# Shaping a minibinder for a deazaflavin-dependent oxidoreductase

The target is a nitroreductase-family, deazaflavin-dependent oxidoreductase from Actinomycetes. Its site spans a helix near the N-terminus, the loop that follows, and nearby strand, loop and helix surfaces.

Target sequence: MTTLSPRHRIRNRIVILLHRLGLPSGPMYLLTVPGRATGRPRTTPVAPVLVDGTRYLVQAYPNADWVKNVRAAGHGILTRGRHAQPVNLVELPEPERAPILRAFPAQNPRGAGAFVRNGLVESESPEDFAAAAARCPLFRVTPR

The binder has 82 residues in three helices, with a long loop joining the second and third.

Starting binder: SELVKLLKSALEALKKIKKAIKQNKSRREKKALADDLFYKNSGFFFGGDDDDSSDESSDLFARIEKVIDELGWYVAAAEAAQ

In silico complex, binder last:
């Protein structure tokens, strides 16, 4: 599958910068989590999925650093614009992921397109997204 | 190449945002420029690595200038690799 390129890193930095200037981009939030090795804050753009009033964070790549940091910390700060919310991040067991992934394409069509382009799902259909449940870490967002 | 075109497009969009901030344009106008940049590059936001956040520097305007400079270096490197 596609690994992150230098252009992905510069684009992430651009998104973070714009959010901190009060110009949040599209559906993106910033997630800040303590680094598992250093304890220093690490920040990454995420696009939450809303299902029945609850937000979830989805990662297409199970070995992403922010996933590992969330697993170690269990909490972080979600920021959009000037609003920063402390949250708990509880990982969903695999059987609970499929309904959330099924909802993803309707809420984030451009993100769903990225899953298809990177070969993570066959199509943007809810069924194909639900079938990816075993490969996609998911975290439920609750107020802290 | 297509990479060079993407990088130049992002560079121009950042310069427009910097100018809009200097000119005290409305939040709506600045947001429209930010959304334009985002929608040209939206497919890349689900990548796996968190970024080491040098964005923790205190001066936000200096940060945008630094990102513009770094992007300029990436454009030059991409052109040299053609």
């Amino acid at each position: 599958m596609t690994t992150l390129s230098p252009r992905h890193r510069i684009r992430n930095r651009i998104v973070i910068l714009l959010h901190r200037l009060g110009l949040p981009s599209g559906p993106m939030y910033l997630l800040t989590v303590p680094g598992r090795a250093t304890g220093r804050p690490r920040t990454t753009p995420v696009a939450p999925v809303l299902v029945d009033g609850t937000r979830y964070l989805v990662q297409a790549y199970p070995n992403a650093d922010w996933v590992k940091n969330v697993r170690a910390a269990g909490h972080g700060i979600l920021t959009r614009g000037r609003h920063a919310q402390p949250v708990n991040l509880v990982e969903l067991p695999e059987p609970e992921r499929a309904p959330i992934l099924r909802a993803f394409p309707a809420q984030n069509p451009r993100g769903a397109g990225a899953f298809v382009r990177n070969g993570l799902v066959e199509s943007e259909s809810p069924e194909d997204f639900a079938a990816a449940a075993a490969r996609c870490p998911l975290f439920r967002v609750t107020p802290r | 190449s297509e990479l060079v075109k993407l990088l130049k497009s992002a560079l121009e969009a950042l310069k427009k945002i910097k100018k809009a901030i200097k000119q005290n344009k409305s939040r709506r106008e600045k947001k429209a420029l930010a959304d334009d940049l985002f929608y040209k590059n939206s497919g890349f936001f689900f990548g796996g690595d968190d970024d080491d956040s040098s964005d923790e520097s205190s001066d936000l305007f200096a940060r945008i200038e630094k990102v513009i400079d770094e992007l300029g270096w990436y454009v030059a490197a991409a052109e040299a690799a053609q």

All structures and binding effects here are computed, not measured, and may be mistaken. Each variant carries one or more binder swaps and is compared with the parent sequence, the best design so far.

## The long loop and its flanking helices

Problem: Loop residue F46 rests against target A47 and G111, E56 grazes target R20, and third-helix Y74 covers target P6 and I10. What do F46P, E56K and Y74T do together?

Solution: Predicted binding is reduced, and no reliable pose emerges. Losing aromatic surface may matter, as may placing lysine near arginine.

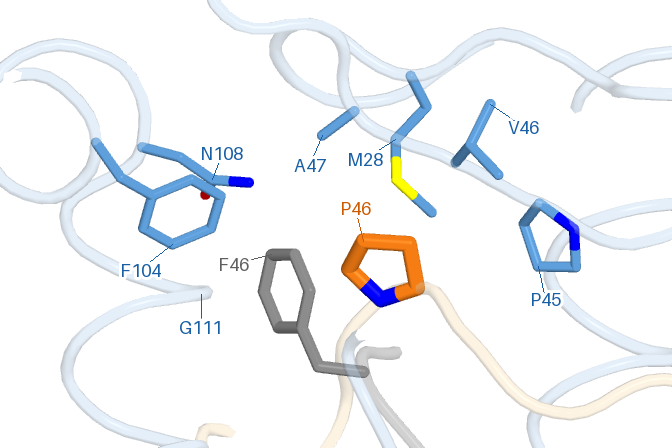
F46P near target M28, A47 and G111, with the old side chain gray, the new one orange and target residues blue. Throughout, dashed lines are the polar contacts of just the one model drawn; the text follows the consensus of the predictions, so the two can differ.

Problem: Loop residue D52 only brushes target R42. How does D52W compare?

Solution: Predicted binding is essentially unchanged, so the parent sequence stays. Tryptophan reaches target N12, R13 and I16, but this extra contact brings no clear benefit.

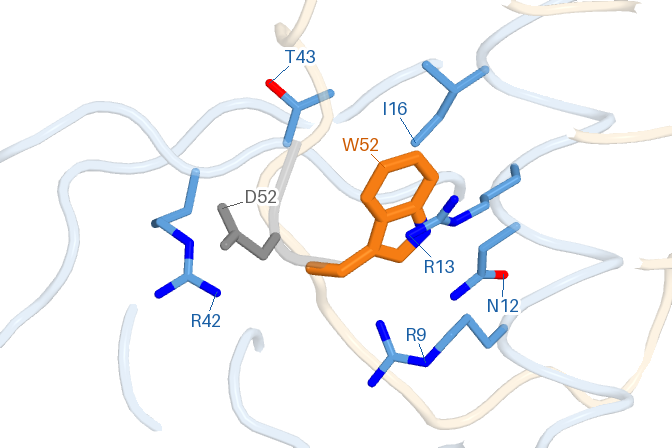
D52W with target N12, R13, I16 and R42.

Problem: In the second helix, F38 lies across target S25, G26, P27 and M28. What follows from F38R?

Solution: This is a predicted loss, with the binder's placement uncertain. A flat ring probably suits this uncharged stretch better than a flexible, charged chain.

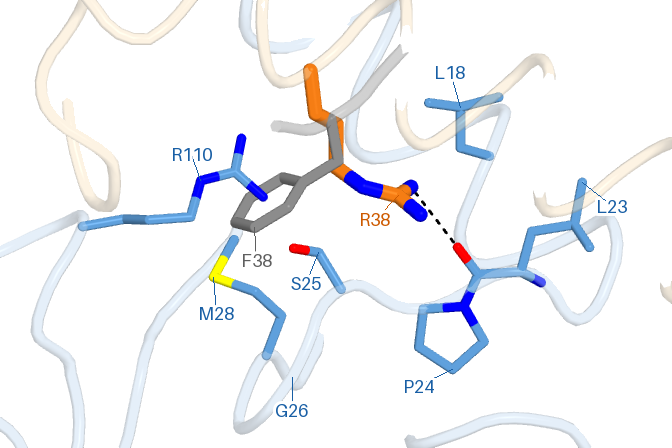
F38R beside target S25, G26 and M28.

Problem: First-helix I17 meets target L18, loop residue S53 skims target T43, and Y74 covers target P6 and I10. How do I17W, S53T and Y74V fare?

Solution: Predicted affinity is lower, and the model cannot settle on a pose. Tryptophan might crowd the interface, or valine leave a gap.

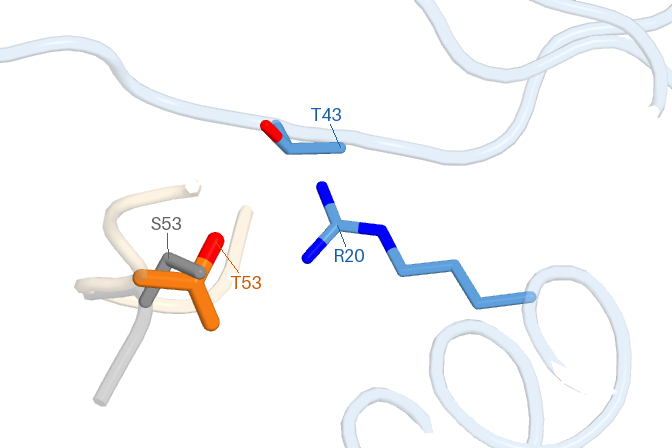
S53T with target R20 and T43.

## The second helix and neighbouring contacts

Problem: L37, in the second helix, lightly touches target I14 and L18. What does L37M change?

Solution: Predicted affinity holds about level, and the swap is not kept. Methionine settles against target I14, apparently an adequate hydrophobic substitute, while binder V67 loses target L17.

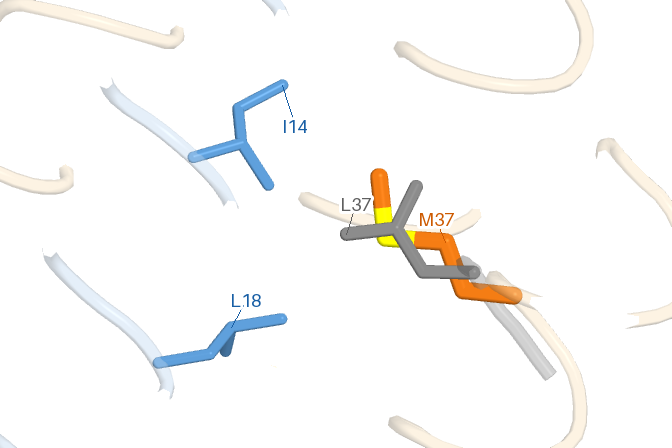
L37M with target I14 and L18.

Problem: Second-helix A34 grazes target L18, L23 and S25, loop residue F45 contacts target R11, V15 and M28, and E56 brushes target R20. What about A34V, F45P and E56Y?

Solution: The result is a predicted loss without a dependable pose. Proline removes both an aromatic ring and a backbone hydrogen-bond donor, though the other swaps may contribute.

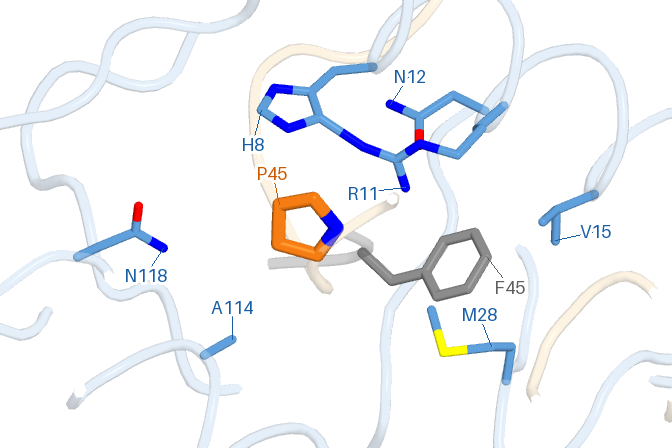
F45P, overlaid on the earlier pose, near target R11, V15 and M28.

Problem: Second-helix K30 leans on target L23, L37 skims target I14 and L18, and E56 grazes target R20. What happens with K30Y, L37F and E56K?

Solution: Predicted binding is reduced. With no trustworthy pose, crowding by the rings cannot be distinguished from repulsion by the lysine.

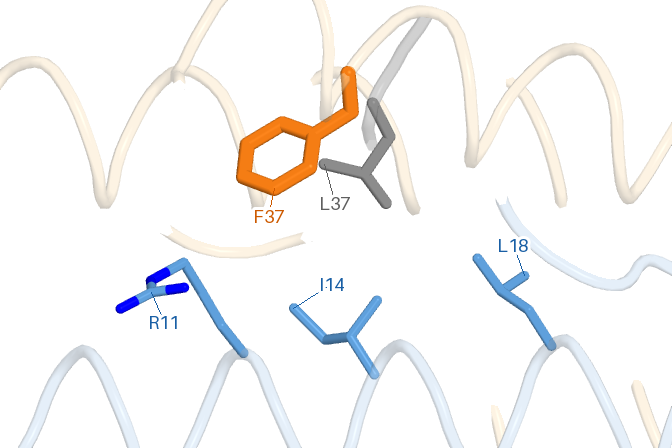
L37F, overlaid on the earlier pose, near target R11, I14 and L18.

## Around the target's N-terminal helix

Problem: Along the third helix, L60 touches target R20 and L21, R63 meets target L17 near the like-charged target R20, and V67 contacts target I14 and L17. How do L60Y, R63E and V67W compare?

Solution: Predicted affinity is lower, and the pose is unresolved. Glutamate should complement target R20, but the bulky rings may not fit between the helices.

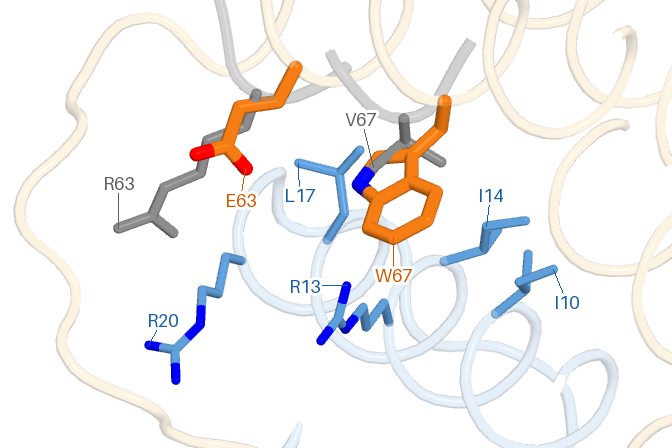
V67W and R63E with target I14, L17 and R20.

Problem: A34 grazes target L18, L23 and S25, loop residue D50 has no consistent partner, and S53 skims target T43. What do A34V, D50N and S53Q bring?

Solution: They bring a predicted loss and no credible placement. Valine may be too large here, or removing an acid may hurt beside this arginine-rich site.

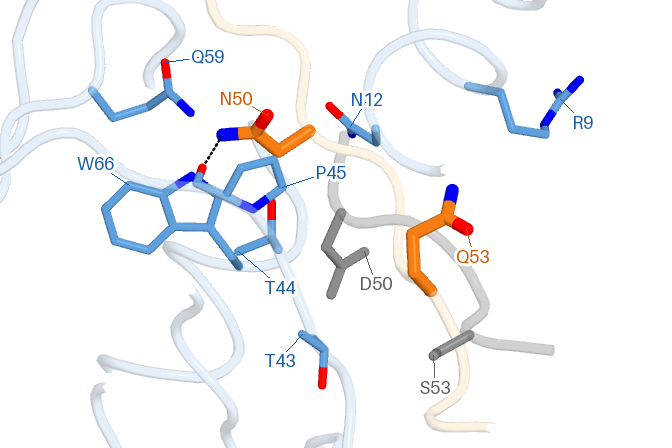
D50N and S53Q near target T43, T44 and Q59.

Problem: First-helix L3 and I17 contact target R7 and L18 respectively, while loop residue G47 brushes target L4 and Q59. What comes of L3F, I17G and G47S?

Solution: Predicted binding is reduced, with the pose in doubt. Glycine gives up hydrophobic contact and tends to destabilize helices, making it one plausible cause.

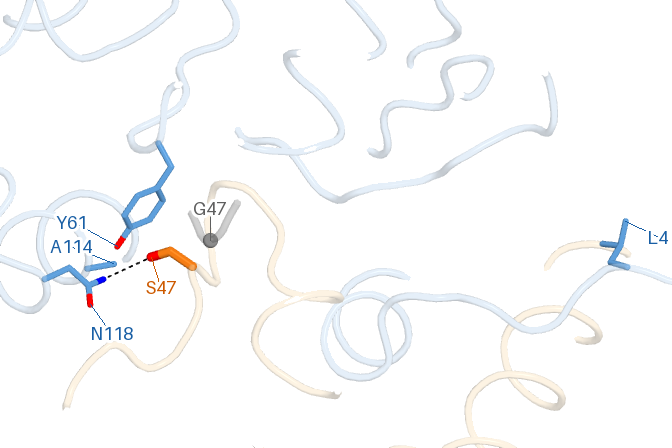
G47S near target L4, Y61, A114 and N118.

Problem: Third-helix E70 forms a salt bridge with target R13. What is the effect of E70D?

Solution: Predicted binding is about unchanged, and E70 stays. The shorter acid keeps the bridge, suggesting that either length serves.

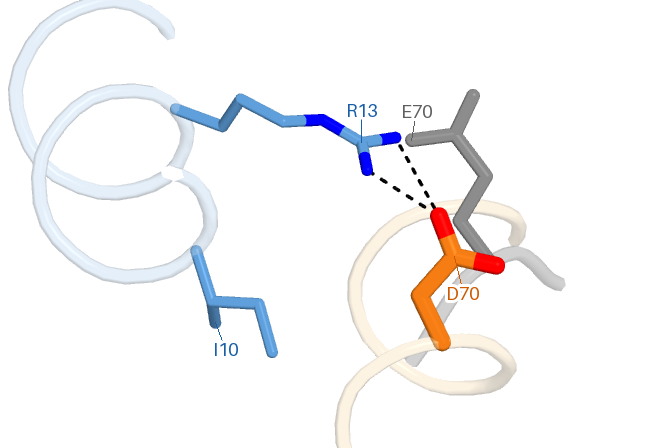
E70D with target I10 and R13.

Problem: I17 meets target L18, F45 contacts target R11, V15 and M28, and E70 pairs with target R13. How do I17V, F45V and E70Q fare?

Solution: Predicted affinity falls, and no convincing pose appears. Smaller hydrophobic side chains and a neutralized acid could each weaken the interface.

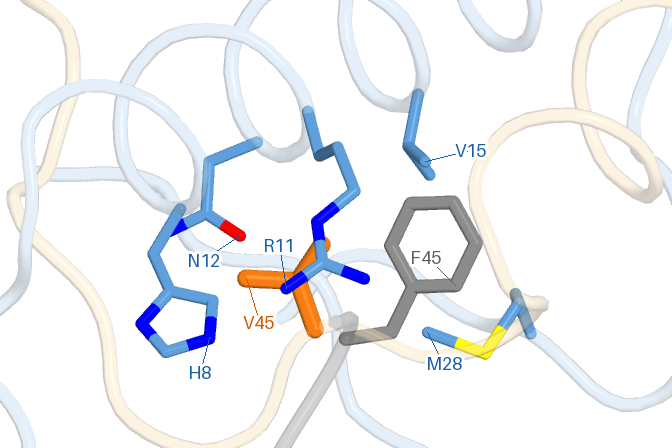
F45V near target R11, V15 and M28.

## The second helix and the loop's far end

Problem: A34 grazes target L18, L23 and S25, F38 spans target S25 to M28, and loop residue D55 touches target I16. What do A34L, F38L and D55N do?

Solution: The variant shows a predicted loss, its placement unclear. Both the F38 ring and the small size of A34 may matter, but neither is tested alone here.

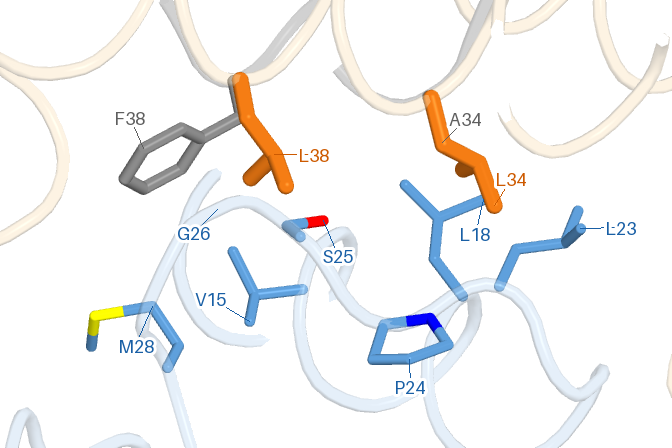
F38L and A34L, overlaid on the earlier pose, near target L18, L23, S25 and M28.

Problem: Second-helix R27 just reaches target G22 and L23. Where does R27N lead?

Solution: Predicted affinity is much the same, so the parent sequence remains. Asparagine still brushes target L23. Binder K31 loses a hydrogen bond and binder F45 changes partners, without evident cost.

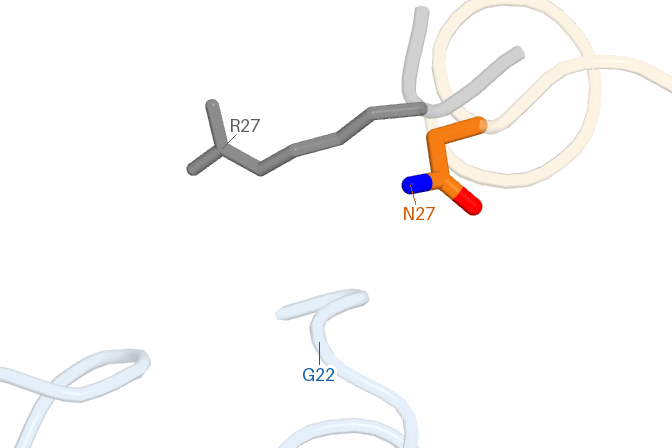
R27N beside target G22.

## The long loop and the third helix

Problem: G47 lightly touches target L4 and Q59. What does G47S do alone?

Solution: It gives a predicted gain and enters the parent sequence, so its companions likely caused the earlier loss. Serine only grazes target R7, R11, A114 and R117, while binder D35 and Y39 gain hydrogen bonds to target S25 and the target G26 backbone respectively. Serine may act indirectly by restricting the loop's shape.

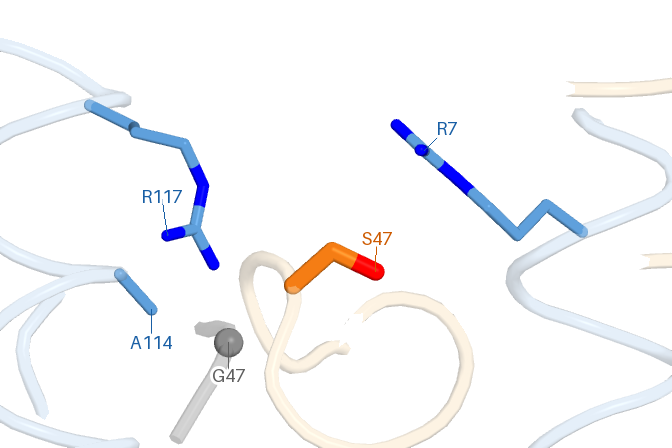
G47S, with the old binder overlaid on the new pose, near target R7, A114 and R117.

Problem: F45 now contacts target R11, I14 and V15. F46 meets target P27 and R110, and its backbone hydrogen-bonds to target R117. S47 grazes target R7, R11, A114 and R117. What about F45Y, F46Y and S47N?

Solution: Predicted affinity is far lower, with no reliable pose. The added hydroxyls may lack room or partners, though asparagine could also disturb the loop.

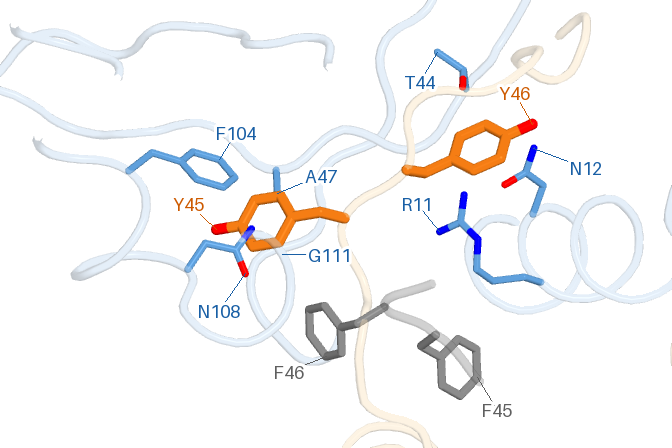
F46Y and F45Y, overlaid on the earlier pose, near target R11, N12, A47 and G111.

Problem: In the loop, D49 now forms a salt bridge with target R11, D52 brushes target L4 and N12, and D55 lacks a steady partner. How do D49S, D52S and D55E compare?

Solution: Predicted binding is greatly improved, and all three swaps are kept. S49 makes only light contacts, the S52 backbone hydrogen-bonds to target R42, and E55 forms a salt bridge with target R20. Binder S53 also pairs backbones with target T43. Thinning the crowded aspartates may let the loop settle along the target's strand while the longer acid reaches its partner.

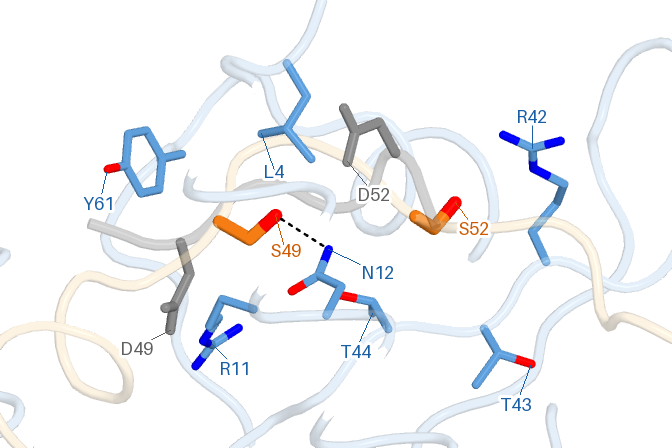
D49S and D52S near target R11, R42, T43 and Y61.

Problem: L60 rests against target R20 and L21. What follows from L60N?

Solution: Predicted affinity drops, so L60 stays. Asparagine retains target L21 but loses target R20. Leucine probably suits these hydrocarbon surfaces, including the arginine's stalk, better than a polar amide.

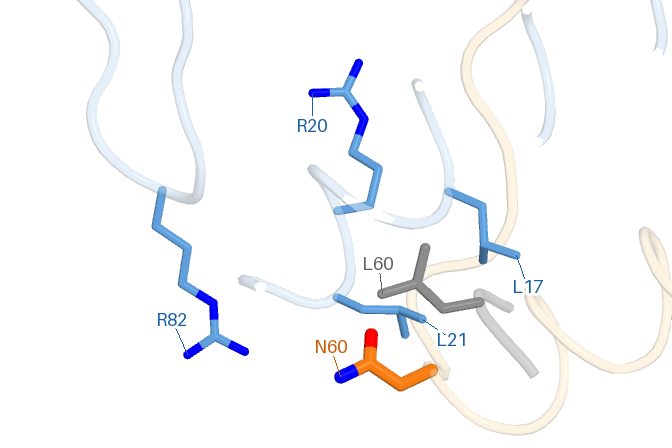
L60N with target L17, R20 and L21.

Problem: S53 pairs backbones with target T43, loop residue S54 hydrogen-bonds to target R42, and V67 touches target R13 and I14. What do S53V, S54E and V67I do?

Solution: Predicted binding is improved, and the swaps carry forward. V53 keeps the backbone pairing, E54 forms a salt bridge with target R40, and I67 adds target L17. Valine's strand preference, the charge pair and slightly fuller packing could each contribute.

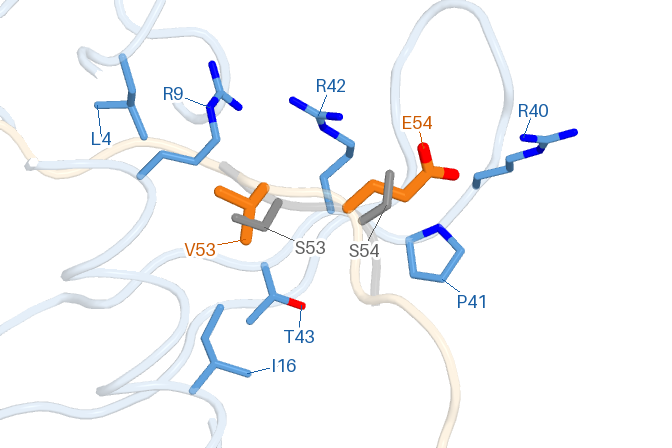
S53V and S54E near target R40, R42 and T43.

## The whole interface

This last variant is the best overall, combining G47S, D49S, D52S, S53V, S54E, D55E and V67I. Its predicted binding is far better than the starting binder's, and its interface is modelled with confidence.

Final binder: SELVKLLKSALEALKKIKKAIKQNKSRREKKALADDLFYKNSGFFFSGSDDSVEEESSDLFARIEKIIDELGWYVAAAEAAQ

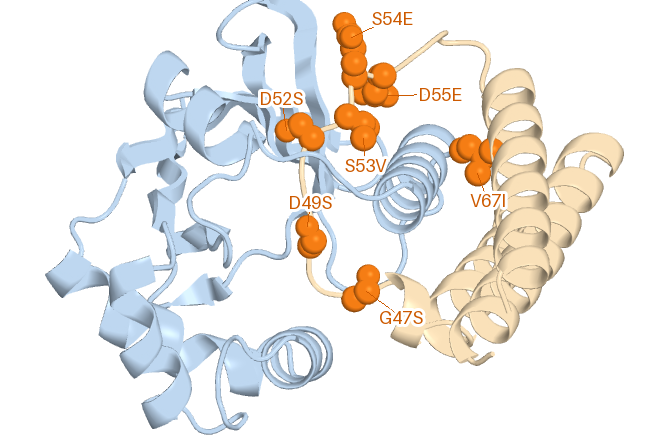
The final complex, with the target pale blue, the binder pale orange and the changed side chains as orange spheres.

The predictions favor hydrophobic cover for the target's N-terminal helix: binder L60, I64, I67, L71 and Y74 run along target L21, L17, I14 and I10. They also favor binder F38 over target S25 to M28. Binder F45 and F46 are worth retaining, although the evidence comes only from combined swaps.

In the binder's loop, the predictions favor serine at 47, 49 and 52, with V53 pairing its backbone with target T43. Acids appear most useful where they reach an arginine: binder D50 with target R11, E54 with R40, E55 with R20, and either acid at 70 with R13.

The clearest swaps to avoid are arginine at binder position 38 and asparagine at 60. More tentatively, the predictions argue against enlarging binder A34, replacing binder I17 or Y74, and forcing large rings into binder positions 60 and 67.